The target is an HIT domain-containing protein from Actinomycetes.

Target sequence: MFNHEPDGYRCPFCRVLAGIDDEANTQRDIVLRTADAAALIAPRWWPNNHGHVLVVPTAHHENLYDLPDRYGHAVHDVVRRVAVAMRDSYGCDGVSTRQHNEPAGDQDVWHHHVHVFPRYVGDDLHGSTPYERFVPG

Starting minibinder: MYRVRIRFSDAVERFRRMASLPFPSPEIETSTLRNYLDMDRAREAAGGDETVEIDLDMTDEEFEIFMSV

All structures and effects on binding described here are computed rather than measured.

## Variant 1

Binding-wise, the binder's Ala19→Ser/Thr30→Val/Leu33→Thr variant is predicted to be severely impaired. In the starting design, Ala19 rests against target Tyr90, Thr30 against target Ile41 and Trp45, and Leu33 against target Ala85, Met86 and Tyr90. The variant cannot be placed reliably on the target. A short, polar threonine may suit leucine's hydrophobic site poorly, though any of the mutations could contribute. The start remains the running best.

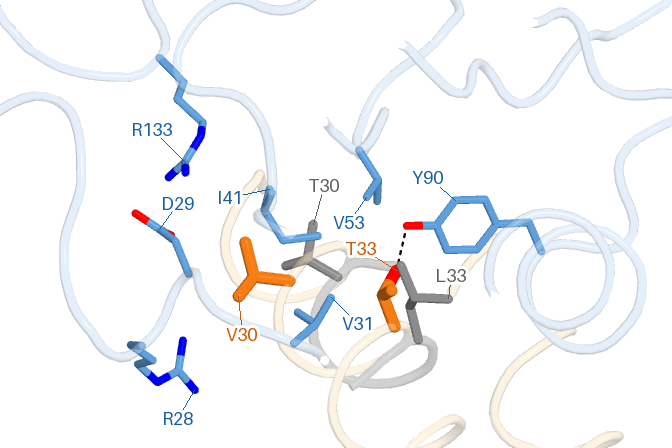
Leu33→Thr and Thr30→Val near target Val31, Ile41 and Tyr90, with old side chains gray, new ones orange and target residues blue. These views use one predicted model apiece and draw its polar contacts as dashes; the discussion ignores those that don't recur across predictions.

## Variant 2

For Glu29→Phe/Asp40→Arg, the model expects binding to hold about level. Phe29 gives up glutamate's hydrogen bond to target His50 and lies against target Trp45, His50, Gly51 and Tyr90. Reversing the charge at position 40 moves its salt bridge from target Arg81 to Asp88, while binder Pro26, Thr30 and Leu33 lose some packing. Gains and losses may cancel, and the variant is not kept.

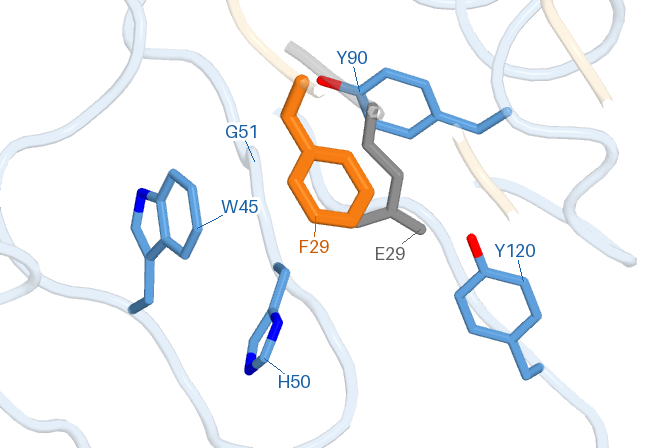
Glu29→Phe beside target Trp45, His50, Gly51 and Tyr90.

## Variant 3

Arg34→Tyr/Leu37→Phe is computed to be strongly unfavorable against this target. Binder Arg34 originally hydrogen-bonds to the backbone of target Arg28, and Leu37 touches target Val31 and Ala85. Tyrosine may be unable to reproduce arginine's flexible reach to that backbone, but the variant has no dependable bound structure in which to check. Both mutations are set aside.

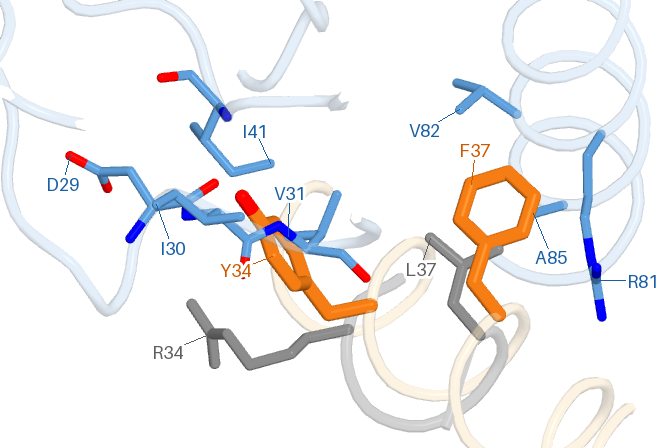
Leu37→Phe and Arg34→Tyr, laid onto the earlier design's pose, near target Asp29, Val31, Arg81 and Ala85.

## Variant 4

Predicted binding of the Glu29→Asp/Tyr36→Phe variant is greatly impaired. Aspartate shortens the side chain that reaches target His50, and phenylalanine lacks the hydroxyl with which Tyr36 can hydrogen-bond to target Asp88. Losing these polar links is a plausible cause, although the variant's placement is too uncertain to tell. The running best stands.

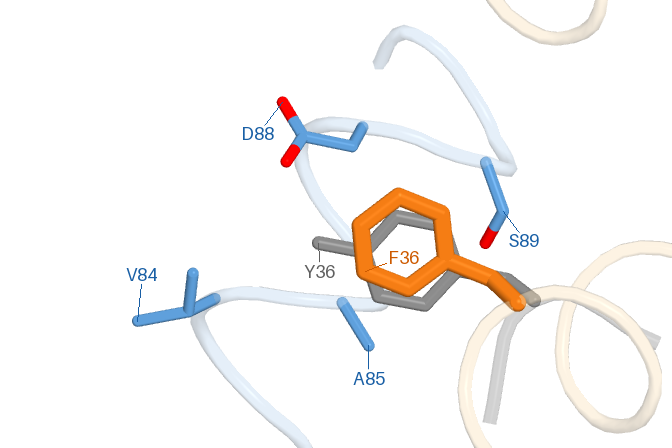
Tyr36→Phe beside target Val84, Ala85, Asp88 and Ser89.

## Variant 5

For Tyr36→Val/Arg41→Lys, the model expects binding to fall. Tyr36 covers target Ala85, Asp88 and Ser89, while Arg41 touches target Leu32 and hydrogen-bonds to the backbone of target Val31. Valine offers less surface and lysine fewer hydrogen-bonding geometries, which could weaken both sites. No trustworthy pose emerges, and the starting design stays.

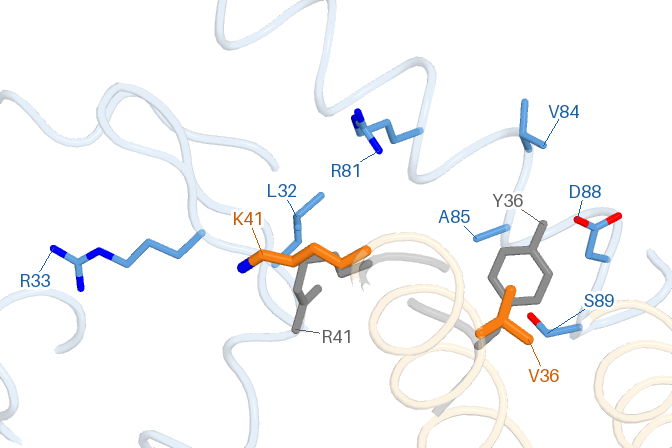
Tyr36→Val and Arg41→Lys near target Leu32, Ala85, Asp88 and Ser89.

## Variant 6

Against this target, Glu29→Phe/Thr30→Ala/Leu37→Phe is predicted to be favorable. Phe29 settles among target Ile41, Trp45, His50, Gly51 and Tyr90, a largely aromatic site well suited to a ring. Ala30 only grazes the target. Phe37 keeps leucine's contacts with target Val31 and Ala85 and extends to Leu32, Arg81 and Val82.

Fuller hydrophobic packing probably outweighs the contacts lost by binder Ala19, Pro26 and Leu33. Each phenylalanine has appeared with other partners without a gain, so the credit belongs to the combination, which becomes the running best.

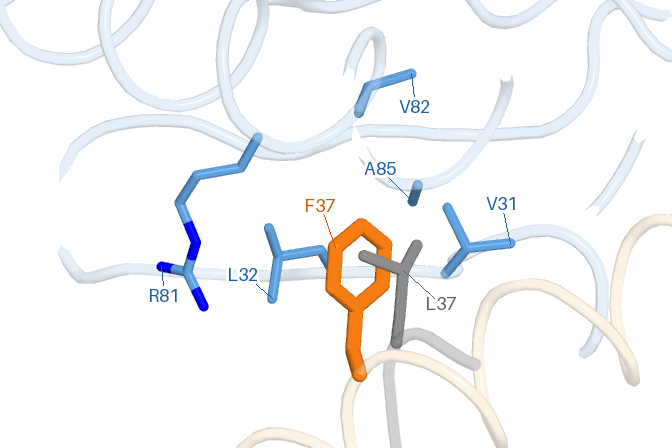
Leu37→Phe among target Val31, Leu32, Arg81, Val82 and Ala85.

## Variant 7

Binding-wise, the Asp57→Thr/Glu62→Lys variant is modelled as impaired. Thr57 loses the salt bridge that Asp57 makes from a binder loop to target Arg28. Position 62 has no lasting target contact before or after. Both mutations make the binder less negative, which may reduce its attraction to that arginine. Neither is kept.

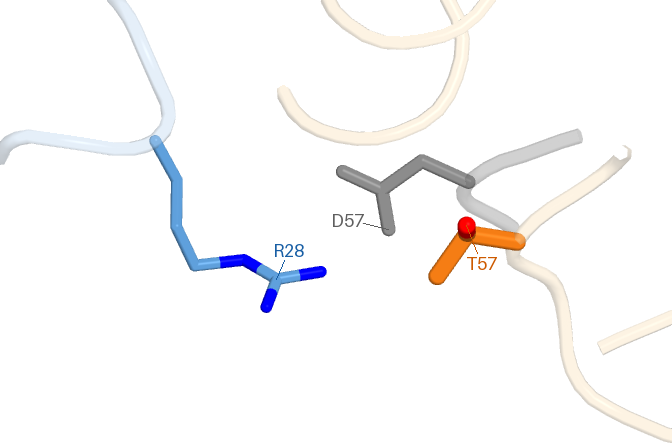
Asp57→Thr beside target Arg28.

## Variant 8

With Pro26→Ala/Phe29→Leu/Ala30→Arg, binding is expected to fall. Ala26 retains proline's contacts with target Trp45 and Arg133, but Leu29 no longer reaches target Ile41 or Gly51. Arg30 gains a salt bridge to target Asp29 while bringing its positive charge close to target Arg28 and Arg133. Repulsion and thinner packing may outweigh the new bridge, and the running best is unchanged.

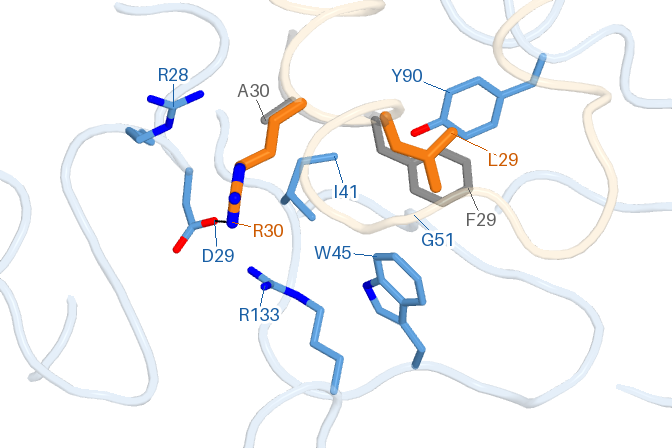
Phe29→Leu and Ala30→Arg near target Arg28, Asp29, Ile41, Trp45 and Arg133.

## Variant 9

Tyr36→Asn/Phe37→Leu has essentially no predicted effect on binding. Asn36 exchanges tyrosine's packing and its hydrogen bond to target Asp88 for hydrogen bonds to target Ser89 and the Ala85 backbone. Leu37 loses target Val82. Other contacts shift too, with binder Asp40 and Glu62 gaining salt bridges to target Arg81 and Arg28, respectively. The polar gains may offset the lost packing, but the variant is not carried forward.

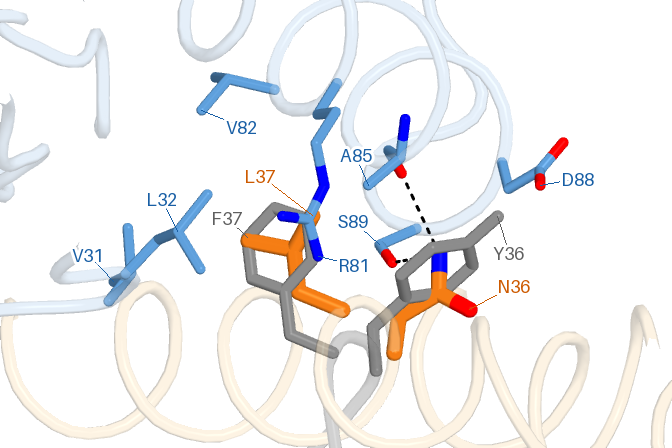
Phe37→Leu and Tyr36→Asn near target Val31, Val82, Ala85, Asp88 and Ser89.

## Variant 10

Computed binding of the Pro26→Gly/Phe37→Tyr variant is severely impaired. Gly26 merely brushes target Trp45 and Arg133, where proline sits snugly, and its flexibility may loosen the binder's second helix. Tyr37 keeps target Leu32 and Ala85 but loses Val31, Arg81 and Val82, perhaps because its hydroxyl fits poorly in this mostly nonpolar site. The pair is dropped.

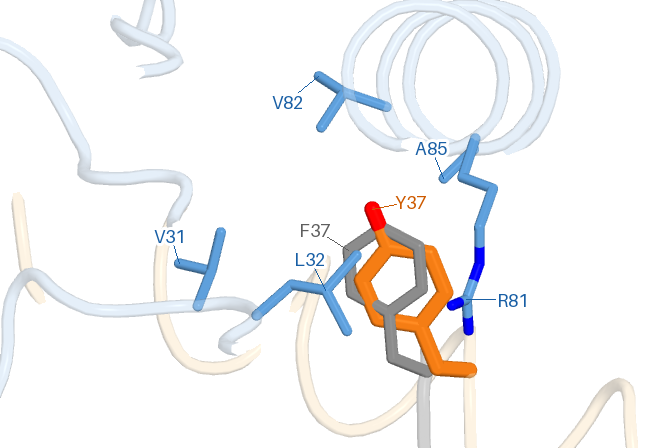
Phe37→Tyr among target Val31, Leu32, Arg81, Val82 and Ala85.

## Variant 11

For Phe29→Ile/Phe37→Met, the model expects binding to decline. Ile29 holds on to target Trp45 and Tyr90 but loses Ile41, His50 and Gly51, while Met37 loses target Arg81 and Val82. Both replacements are hydrophobic, which suggests that shape and coverage matter as well as nonpolar character. The running best keeps its rings.

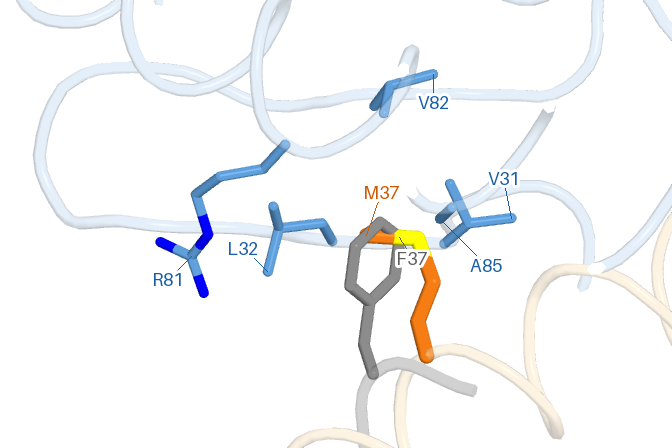
Phe37→Met among target Val31, Leu32, Arg81, Val82 and Ala85.

## Variant 12

The prediction for Phe23→Tyr/Phe29→Ile/Leu33→Pro against the target is strongly unfavorable. Loop position 23 makes no stable target contact in either form, and Ile29 retains only target Trp45 and His50. Pro33 still touches target Val31 and Tyr90 and swaps Ala85 for Ile41. However, proline lacks the backbone hydrogen-bond donor needed within a helix, so strain may add to the loss of the ring at 29. None of these mutations is kept.

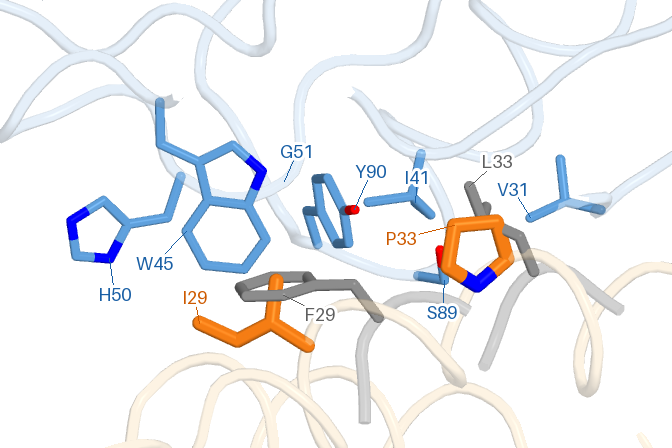
Phe29→Ile and Leu33→Pro near target Val31, Ile41, Trp45, His50 and Tyr90.

## Variant 13

Binding-wise, the Phe23→Gly/Arg41→Glu variant is predicted to be improved. In the running best, Arg41 only skims target Leu32, and Phe23 has no persistent target contact. Neither replacement engages the target steadily, and binder Arg16 loses a hydrogen bond to the backbone of target Asp88. The contacts do not explain the gain. Both mutations pass into the new running best.

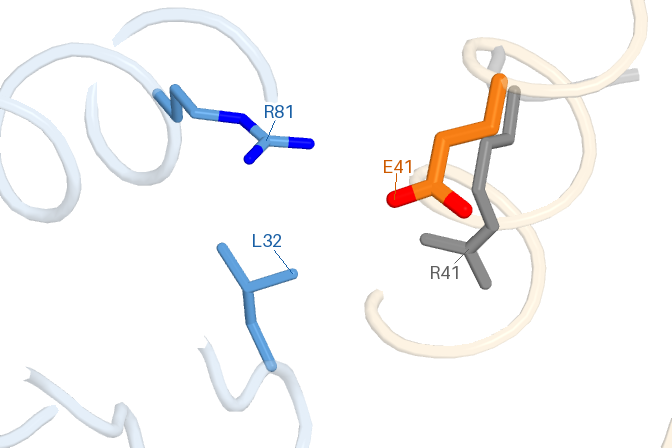
Arg41→Glu with target Leu32 and Arg81.

## Variant 14

For Phe29→Ile/Asp57→Pro, the model expects binding to fall sharply. Ile29 keeps much of the ring's packing here but loses target His50. Pro57 removes the salt bridge to target Arg28 and may also distort its own loop. Either mutation could be responsible, and the running best stays as it is.

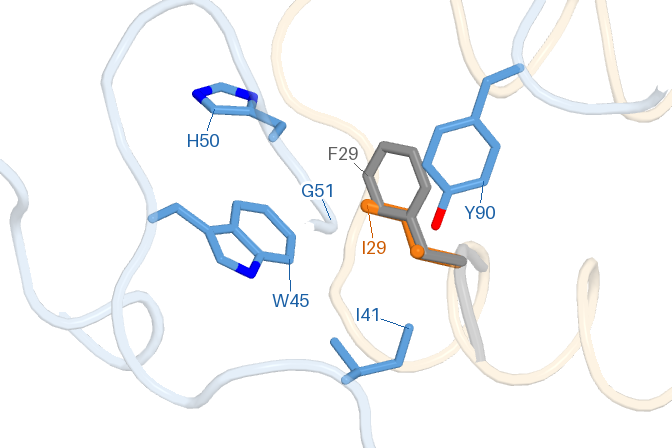
Phe29→Ile among target Ile41, Trp45, His50, Gly51 and Tyr90.

## Variant 15

Val12→Lys/Phe29→Ser is modelled as highly unfavorable for binding the target. Lys12 leans on target Asp88 as valine does, without forming a salt bridge. Small, polar Ser29 scarcely reaches target Ile41, Trp45, Gly51 and Tyr90. Leaving this site underfilled is the likelier cause, although the pair does not isolate it. The variant is set aside.

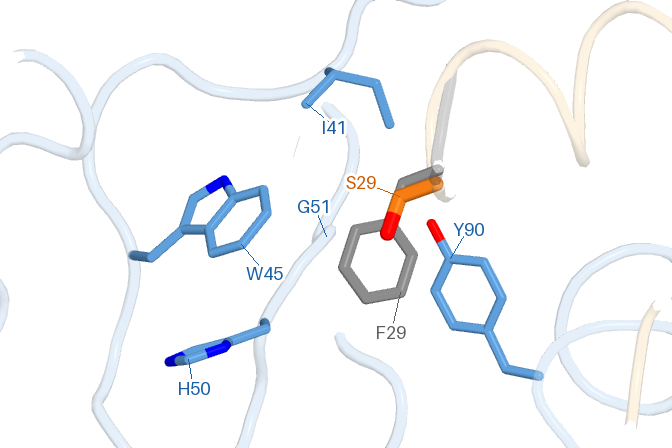
Phe29→Ser among target Ile41, Trp45, His50, Gly51 and Tyr90.

## Variant 16

Predicted binding of the Ala19→Asn/Ser31→Ala variant is greatly improved. Where Ala19 only grazes target Ser89 and Tyr90, the longer, polar Asn19 hydrogen-bonds to the Ser89 backbone. Binder position 31 has no lasting target contact either way, though alanine may stabilize its helix.

Elsewhere, binder Arg16 regains its hydrogen bond to the backbone of target Asp88, and binder Pro24 meets target His50. Binder Phe15 and Arg16 lose contacts with target Ser89, and binder Arg34 loses packing against target Arg28. The Asn19 bond is a plausible source of the gain, but its share cannot be separated. Both mutations are carried forward.

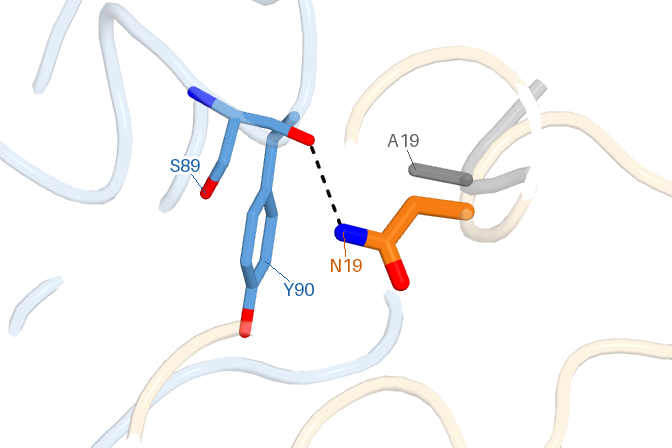
Ala19→Asn beside target Ser89 and Tyr90.

## What the predictions favor

The best design overall is variant 16, which carries Ala19→Asn/Phe23→Gly/Glu29→Phe/Thr30→Ala/Ser31→Ala/Leu37→Phe/Arg41→Glu. It is predicted to bind far better than the start, and its interface is modelled with confidence.

Final sequence: MYRVRIRFSDAVERFRRMNSLPGPSPEIFAATLRNYFDMDEAREAAGGDETVEIDLDMTDEEFEIFMSV

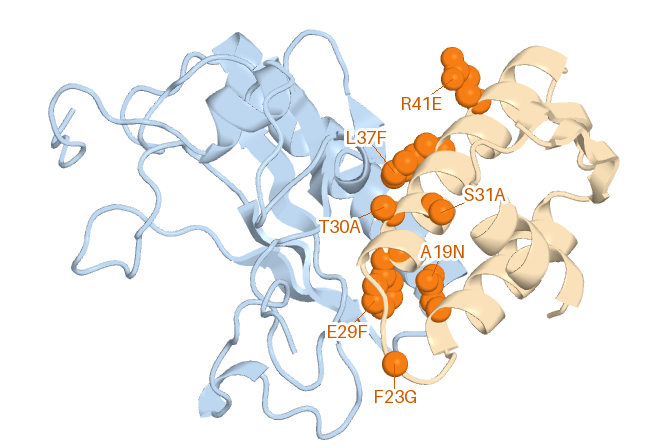
The whole final complex, with the target pale blue, the binder pale orange and side chains that differ from the start as orange spheres.

The predictions favor a hydrophobic face on the binder's second helix. Phe29 fills the site formed by target Ile41, Trp45, His50, Gly51 and Tyr90, and Phe37 covers target Val31, Leu32, Arg81, Val82 and Ala85. Binder Leu33 lies between the rings, while binder Pro24 and Pro26 rest on target Trp45. Leucine at 37 is tolerated when paired with Asn36.

Around this core, the favored design uses polar side chains that reach the target's backbone: binder Arg16 to Asp88, Asn19 to Ser89 and Arg34 to Arg28. Binder Val12 adds packing against target Asp88. Position 36 appears to suit a side chain that can hydrogen-bond, such as tyrosine or asparagine.

Because every mutation is tested alongside others, the warnings are inferences. The predictions disfavor smaller, nonaromatic replacements for binder Phe29, tyrosine or methionine at 37, threonine or proline at 33, glycine at 26, and arginine at 30 beside the target's own arginines. They also lean toward keeping binder Asp57, although its salt bridge is not among the final design's steady contacts.